# Tuning a minibinder against a Rhodospirillales aldolase

The target is an aldolase from Rhodospirillales, possibly a single domain of it: MDALQELKEAHENKFKHEQNILFKAKIRRNRLVGLWAGDLMELSKSDAEKYAEELVELHIKDTGRDRLQVKIVDDFNRHGVHKSEHRIERQIQDFMLQAIEAVKNE

The starting minibinder is: MSRPFTLADAAEMAATVATILRNGSEEAVFQAMREVHQEIEQVQAQGDSPDDRAILRVLMRLFRLLLRRYDRLEAAR

Structure prediction before any mutation:
């Protein structure tokens, strides 16, 4: 029936739109996390931007969600930044919420 | 996946990406990023041959170029 076909297509379009939002949000999240972490590691502005880019690429390259926190913990240890793993996890979560809201308001 | 993604496929995608980087809208750049990401996932599932590794290096380079363009277009908004 034509009405049922139109409803199915609307659901598929909504799902595709939601996936686009999440993809954009994760890119923005990792950029924000990278700039925050770079500032704490006292990187130059240029190096902090490069670090943020590396975190975005990590998401794309490894496809593993666990690697973001692990990488930041390791990098903080190498730079003498003393933040607990719990604090780092909460910061990542806060940036994810911020990123989702920002992408939705575009 | 009916056939493997090859180095020739990567070269074809590189040509398409180059056109998008020259003339693409922010939305076209974003959609190219999604497509490149999907192909990275496919190649990672294919295996870890020397060809697969070379393909991944090309695809990651394409993604980086698209990402830098996307960031500049977004900042100019």
């Amino acid at each position: 029936m034509d009405a049922l076909q139109e409803l199915k297509e609307a659901h598929e379009n909504k799902f595709k739109h939601e996936q686009n939002i999440l993809f954009k949000a994760k890119i923005r999240r990792n950029r924000l996390v990278g700039l925050w972490a770079g500032d704490l590691m006292e990187l130059s502005k240029s190096d902090a931007e490069k670090y943020a880019e590396e975190l975005v690429e990590l998401h794309i390259k490894d496809t593993g969600r666990d690697r973001l926190q692990v990488k930041i913990v390791d990098d903080f240890n190498r730079h003498g930044v003393h933040k607990s793993e719990h604090r780092i996890e909460r910061q990542i979560q806060d940036f994810m919420l911020q990123a989702i809201e920002a992408v939705k308001n575009e | 996946m009916s056939r493997p993604f090859t180095l020739a496929d990567a070269a074809e995608m590189a040509a398409t990406v180059a056109t998008i980087l020259r003339n693409g809208s922010e939305e076209a750049v974003f959609q190219a990023m999604r497509e490149v990401h999907q192909e990275i996932e496919q190649v990672q599932a294919q295996g870890d041959s020397p060809d697969d590794r070379a393909i991944l290096r090309v695809l990651m380079r394409l993604f980086r170029l698209l990402l830098r363009r996307y960031d500049r277009l977004e900042a100019a908004r």

Every structure and outcome here comes from computer prediction, and none has been confirmed by experiment.

1. The starting design is the first template, and its Phe30 rests against the target's Asn20, Phe23 and Lys24. Where does Phe30 to Trp land relative to it? Below it, by prediction. Trp keeps Phe23 and Lys24 but loses Asn20, so the larger ring may fit less neatly in this setting.

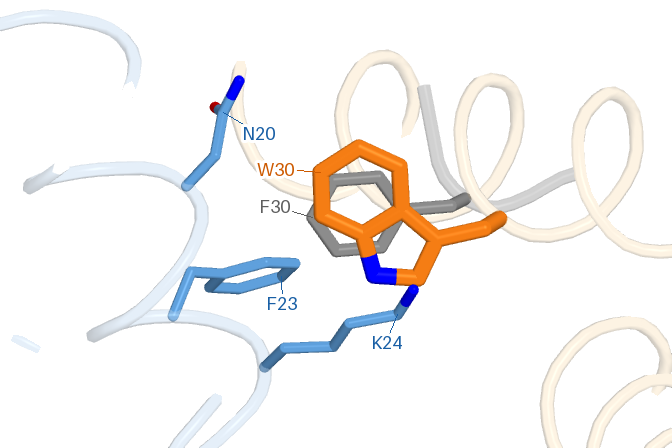
Phe30 to Trp beside Asn20, Phe23 and Lys24, with the old side chain gray, the new one orange and target residues blue. In every panel, a dashed line is a polar contact in that particular model; the text follows the consensus of the predictions, so the two can differ.

2. The binder's His37 lies against the target's Phe23 and Ile60. If the template acquires His37 to Tyr, which way does predicted binding move? Sharply downward. Tyr touches the same residues, and the binder even gains packing elsewhere, so the contacts do not explain the drop.

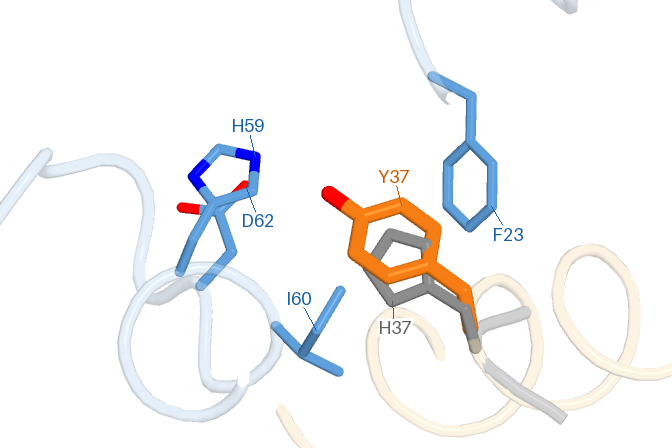
His37 to Tyr, with the target's Phe23, His59, Ile60 and Asp62.

3. The binder's Arg34 leans on the target's Gln19 and Phe23 and hydrogen-bonds to Asn20. Does Arg34 to Phe give the target a stronger partner? No, an equivalent one in the prediction, so Arg stays. Phe keeps the packing without the hydrogen bond, suggesting that covering this surface matters more than the polar tip.

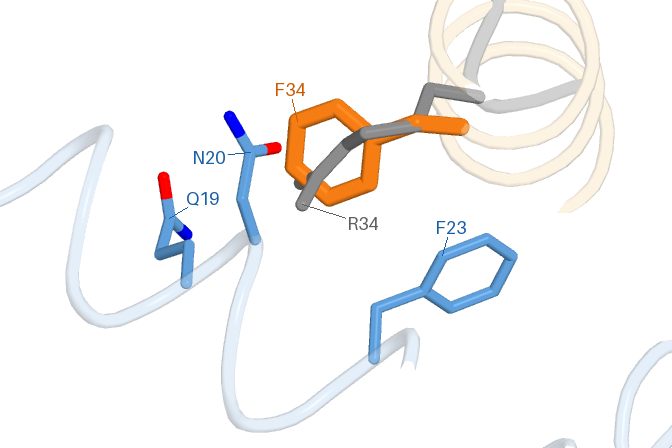
Arg34 to Phe, with the target's Gln19, Asn20 and Phe23.

4. The binder's Phe30 covers the target's Asn20, Phe23 and Lys24, while its Gln44 hydrogen-bonds to the target's Lys61 backbone. Would Phe30 to Tyr with Gln44 to Arg make a stronger or weaker binder? Neither: predicted binding is comparable, and the template stands. Tyr hydrogen-bonds to Asn20, and Arg keeps the backbone bond while adding a salt bridge to the target's Asp62. Exposed polar contacts compete with water, which may limit their value.

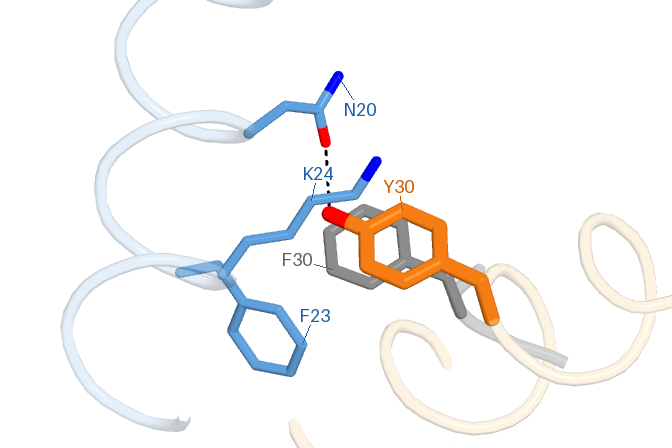
Phe30 to Tyr, with the target's Asn20, Phe23 and Lys24.

5. Weaker or stronger: the binder with Arg34 to Gly, in place of the side chain touching the target's Gln19, Asn20 and Phe23? Weaker, as modelled. Gly only grazes the target's Phe15 and Phe23. Lost packing is a likely cause, and glycine's flexibility may also loosen the binder's second helix.

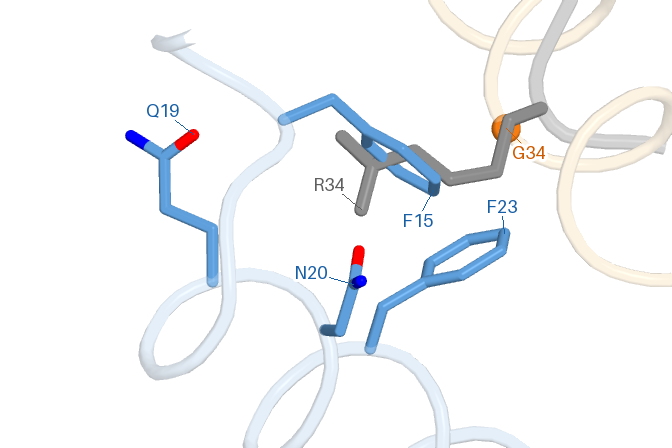
Arg34 to Gly, with the target's Phe15, Gln19, Asn20 and Phe23.

6. How does Arg34 to Pro, at that same site over the target's Gln19, Asn20 and Phe23, affect recognition? Predicted recognition suffers badly. Pro keeps only Phe23, and the binder's Phe30 loses Asn20. Proline cannot donate a backbone hydrogen bond, so it probably distorts the helix as well.

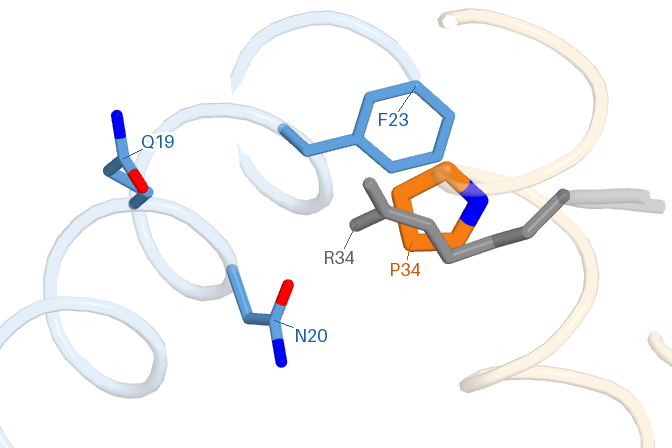
Arg34 to Pro, with the target's Gln19, Asn20 and Phe23.

7. The binder's Ile40 just brushes the target's Ile60. Where does Ile40 to Val land? On par with the template in the prediction, and it is not kept. Val settles against Ile60, as does the binder's Met60, but this peripheral position seems content with either branched side chain.

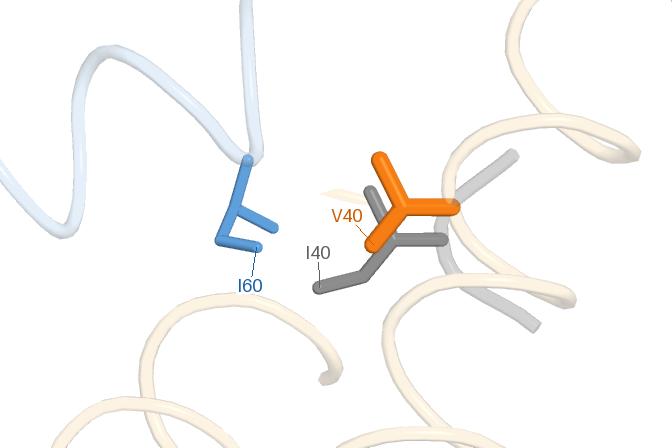
Ile40 to Val, with the target's Ile60.

8. With Phe30 to His replacing the ring against the target's Asn20, Phe23 and Lys24, which way would binding move? Downward, the prediction says. His retains those neighbours, and the binder's Glu27 gains a salt bridge to Lys24. A smaller, more polar ring is probably a poorer match for the hydrophobic Phe23.

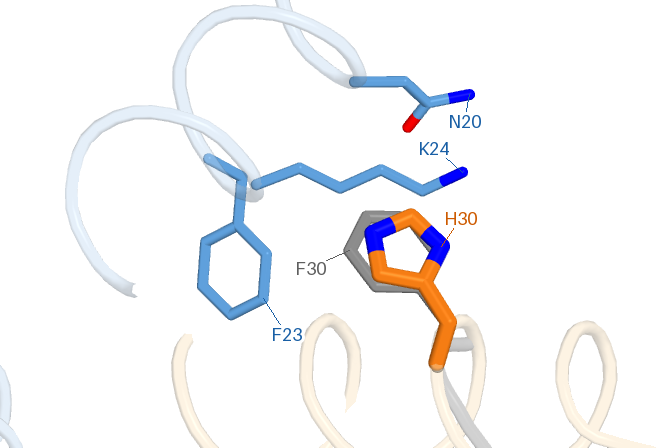
Phe30 to His, with the target's Asn20, Phe23 and Lys24.

9. On the binder's third helix, Leu67 sits against the target's Val56. Does Leu67 to Val make a stronger partner? No, a much weaker one by prediction. Val loses Val56 and only skims the target's Ile27 and Arg31. It seems too short to bridge the gap, and its branching near the backbone suits helices less well.

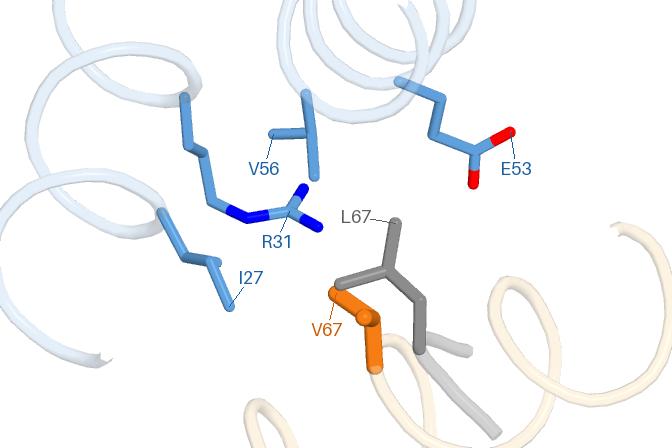
Leu67 to Val, with the target's Ile27, Arg31, Glu53 and Val56.

10. If Leu67 to Tyr is made at that contact with the target's Val56, is the result stronger or weaker? Stronger, as computed, and it becomes the template. Tyr keeps Val56 and reaches the target's Ile27 and Glu53, while the binder's Met60 and Phe63 gain packing. The ring likely fills space that Leu leaves open.

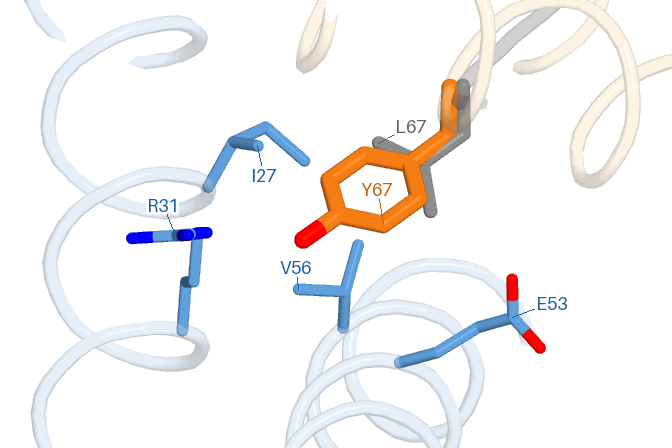
Leu67 to Tyr, with the target's Ile27, Arg31, Glu53 and Val56.

11. Weaker or stronger: the binder with His37 to Asn, where His touches the target's Phe23 and Ile60? Far weaker, in the prediction. Asn keeps Phe23 and hydrogen-bonds to the target's His59 but gives up Ile60, and the binder's Gln44 loses its bond to the target's Lys61. A short polar group probably covers this hydrophobic patch poorly.

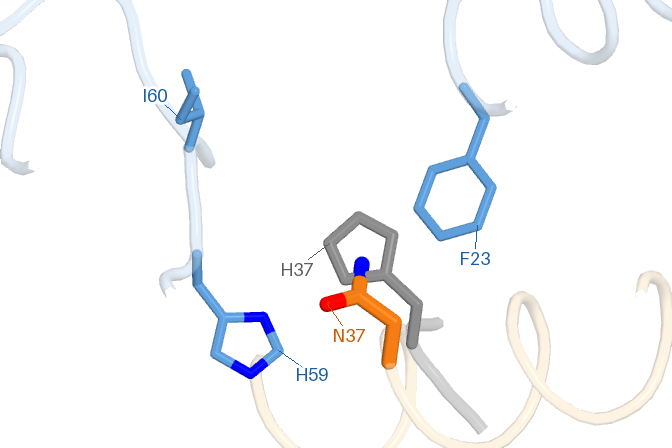
His37 to Asn, with the target's Phe23, His59 and Ile60.

12. What does His37 to Lys do for recognition at the same patch, the target's Phe23 and Ile60? Predicted recognition improves, and Lys37 joins Tyr67 in the template. Lys retains both contacts and hydrogen-bonds to the Ile60 backbone, though the binder's Arg34 slips off the target's Gln19. The flexible carbon chain plausibly lies along the patch while the amine reaches a carbonyl.

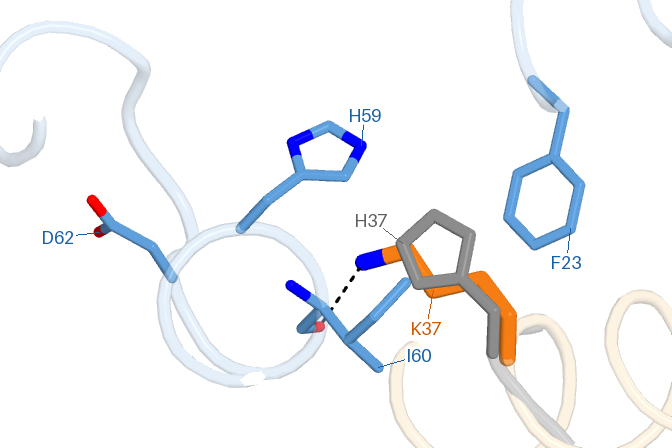
His37 to Lys, with the target's Phe23, His59, Ile60 and Asp62.

13. The binder's Lys37 now meets the target's Phe23 and Ile60, and its Glu74 pairs with the target's Arg28 while lying near Glu106. Where does Lys37 to Ala with Glu74 to Arg land? Far below the template, by prediction. Ala keeps the packing but lacks the backbone bond, and Arg pairs with Glu106 but faces the like-charged Arg28. Either substitution could be responsible.

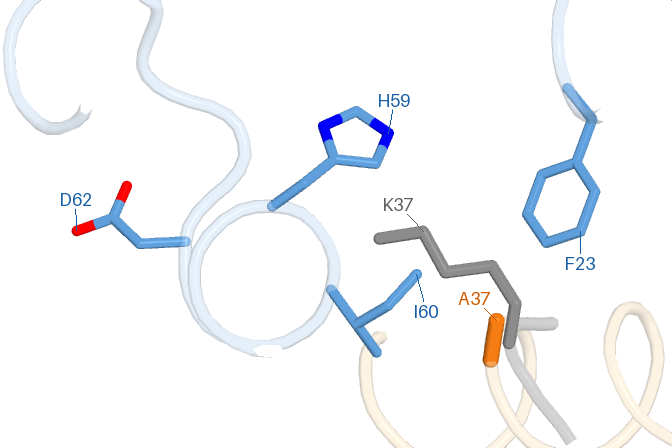
Lys37 to Ala, with the target's Phe23, His59, Ile60 and Asp62.

14. The binder's Phe63 nestles against the target's Val56 and Ile60. Which way would Phe63 to Ile move binding? Steeply downward, in the prediction. The variant has no reliable modelled placement on the target, so its contacts cannot be read. Perhaps the broad ring supports the interface or the binder's fold in a way Ile cannot.

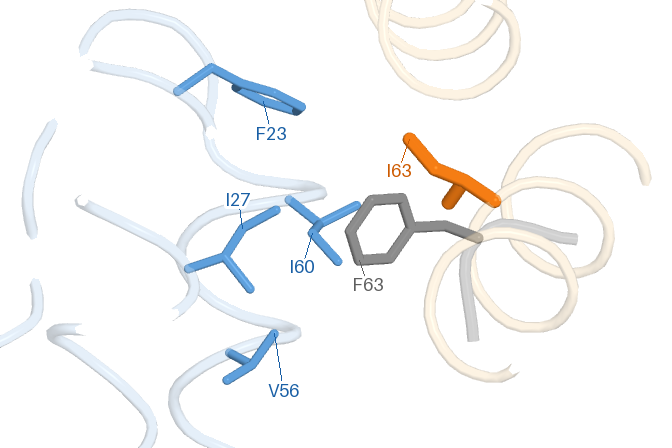
Phe63 to Ile, with the target's Phe23, Ile27, Val56 and Ile60.

15. The binder's Arg68 forms a salt bridge with the target's Glu53, and its Tyr70 lightly touches the target's Lys24. Does Arg68 to Leu with Tyr70 to Leu offer a stronger partner? No, a far weaker one, as modelled. Both leucines hardly reach the target, and the binder's Arg34 and Lys37 lose their hydrogen bonds. The missing salt bridge is a plausible cause, but neither substitution is tested alone.

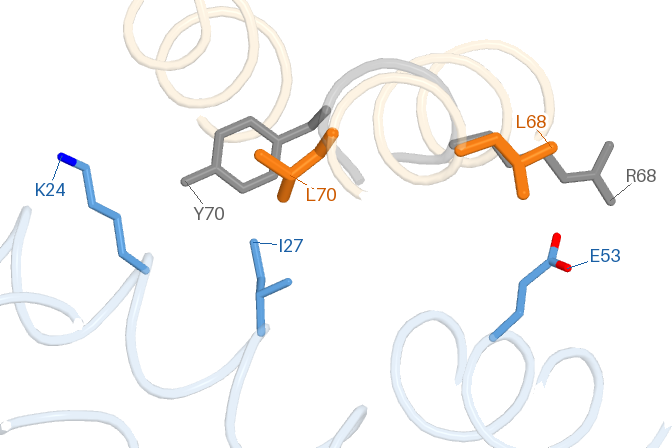
Arg68 to Leu and Tyr70 to Leu, with the target's Lys24, Ile27 and Glu53.

16. In this template, Arg34 contacts the target's Phe23 and hydrogen-bonds to Asn20. Would Arg34 to Ser be stronger or weaker? Weaker, by prediction. Ser keeps only Phe23, and the binder's Lys37 loses its backbone bond. Alongside the results for Gly, Pro and Phe, this suggests that the position needs a large side chain.

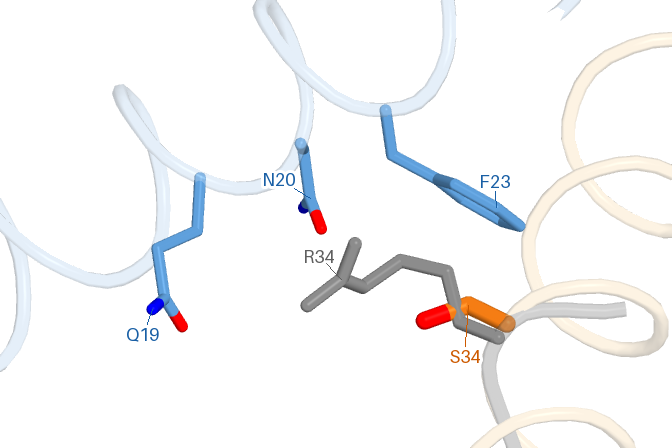
Arg34 to Ser, with the target's Gln19, Asn20 and Phe23.

17. The binder's Phe30 covers the target's Asn20, Phe23 and Lys24, and its Lys37 spans the target's Phe23 and Ile60. Weaker or stronger: Phe30 to Asn with Lys37 to Asp? Much weaker, the prediction says. Asn loses Asn20, and Asp loses the bond to the Ile60 backbone. Both put short polar groups beside Phe23, a likely mismatch, though their effects cannot be separated.

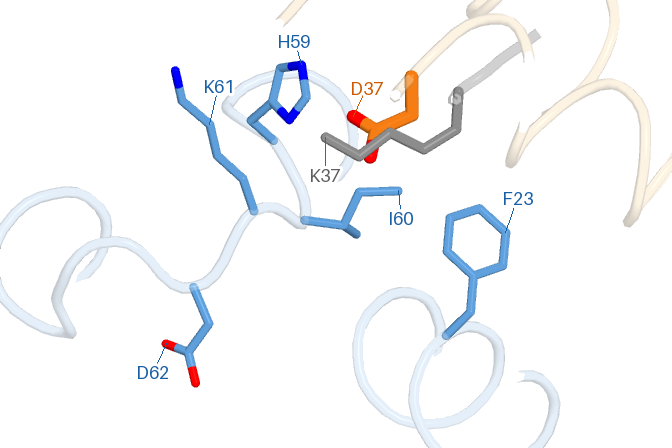
Lys37 to Asp, with the target's Phe23, His59, Ile60, Lys61 and Asp62.

18. The binder's Phe30 still touches the target's Asn20, Phe23 and Lys24, while its Asp71 forms a salt bridge with the target's Arg31. How does Phe30 to Trp with Asp71 to Leu affect recognition? Predicted recognition improves, and both enter the template. Trp trades Asn20 for the target's Ile27, which the binder's Phe63 also reaches. Leu rests against Arg31 without the salt bridge, and the binder's Lys37 loses its backbone bond. Extra hydrophobic packing may outweigh these losses. Trp alone fares worse in step 1, on a different template, so neither substitution can take the credit.

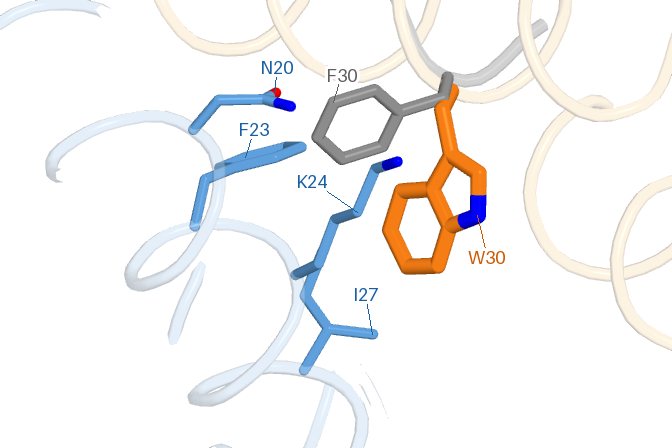
Phe30 to Trp, with the target's Asn20, Phe23, Lys24 and Ile27.

19. The binder's Ile20, on its first helix, has no lasting contact with the target, while its Tyr67 meets the target's Ile27, Glu53 and Val56. Where does Ile20 to Thr with Tyr67 to Phe land? Level with the template by prediction, so neither is kept. Thr stays clear of the target, and Phe retains Tyr's contacts while adding the target's Arg31. The ring probably matters more than the hydroxyl.

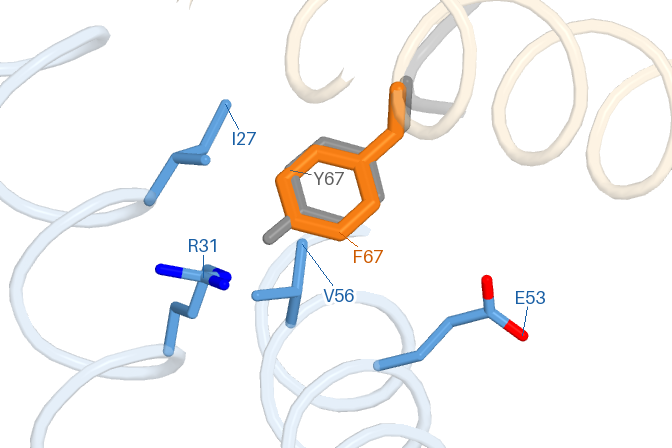
Tyr67 to Phe, with the target's Ile27, Arg31, Glu53 and Val56.

The best design is the template from step 18, carrying Phe30 to Trp, His37 to Lys, Leu67 to Tyr and Asp71 to Leu. It has a confidently modelled interface and is predicted to bind far better than the start.

Its sequence is: MSRPFTLADAAEMAATVATILRNGSEEAVWQAMREVKQEIEQVQAQGDSPDDRAILRVLMRLFRLLYRRYLRLEAAR

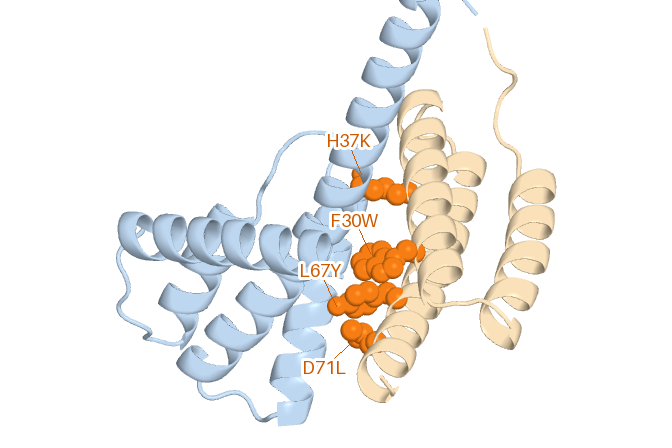
The final complex, with the target pale blue, the binder pale orange and the side chains that differ from the start as orange spheres.

For this target, the predictions favor a binder whose second and third helices cover the hydrophobic surface of Phe23, Ile27, Val56 and Ile60. On the binder, that means Phe at 63, Tyr or probably Phe at 67, and a large side chain such as Arg or Phe at 34. Position 37 does best with the long, flexible Lys. Position 30 suits a hydrophobic ring, with Trp favored only alongside Leu71 in the later template.

Around that patch, the favored design pairs its Glu27, Arg64, Arg68 and Glu74 with the target's Lys24, Glu57, Glu53 and Arg28, respectively, though none of these pairs is tested alone. The predictions argue against small residues and especially Pro at binder position 34, His at 30, Tyr or Asn at 37, Ile at 63 and Val at 67. They also discourage trading hydrophobic coverage for short polar side chains, even when a new hydrogen bond comes with the trade.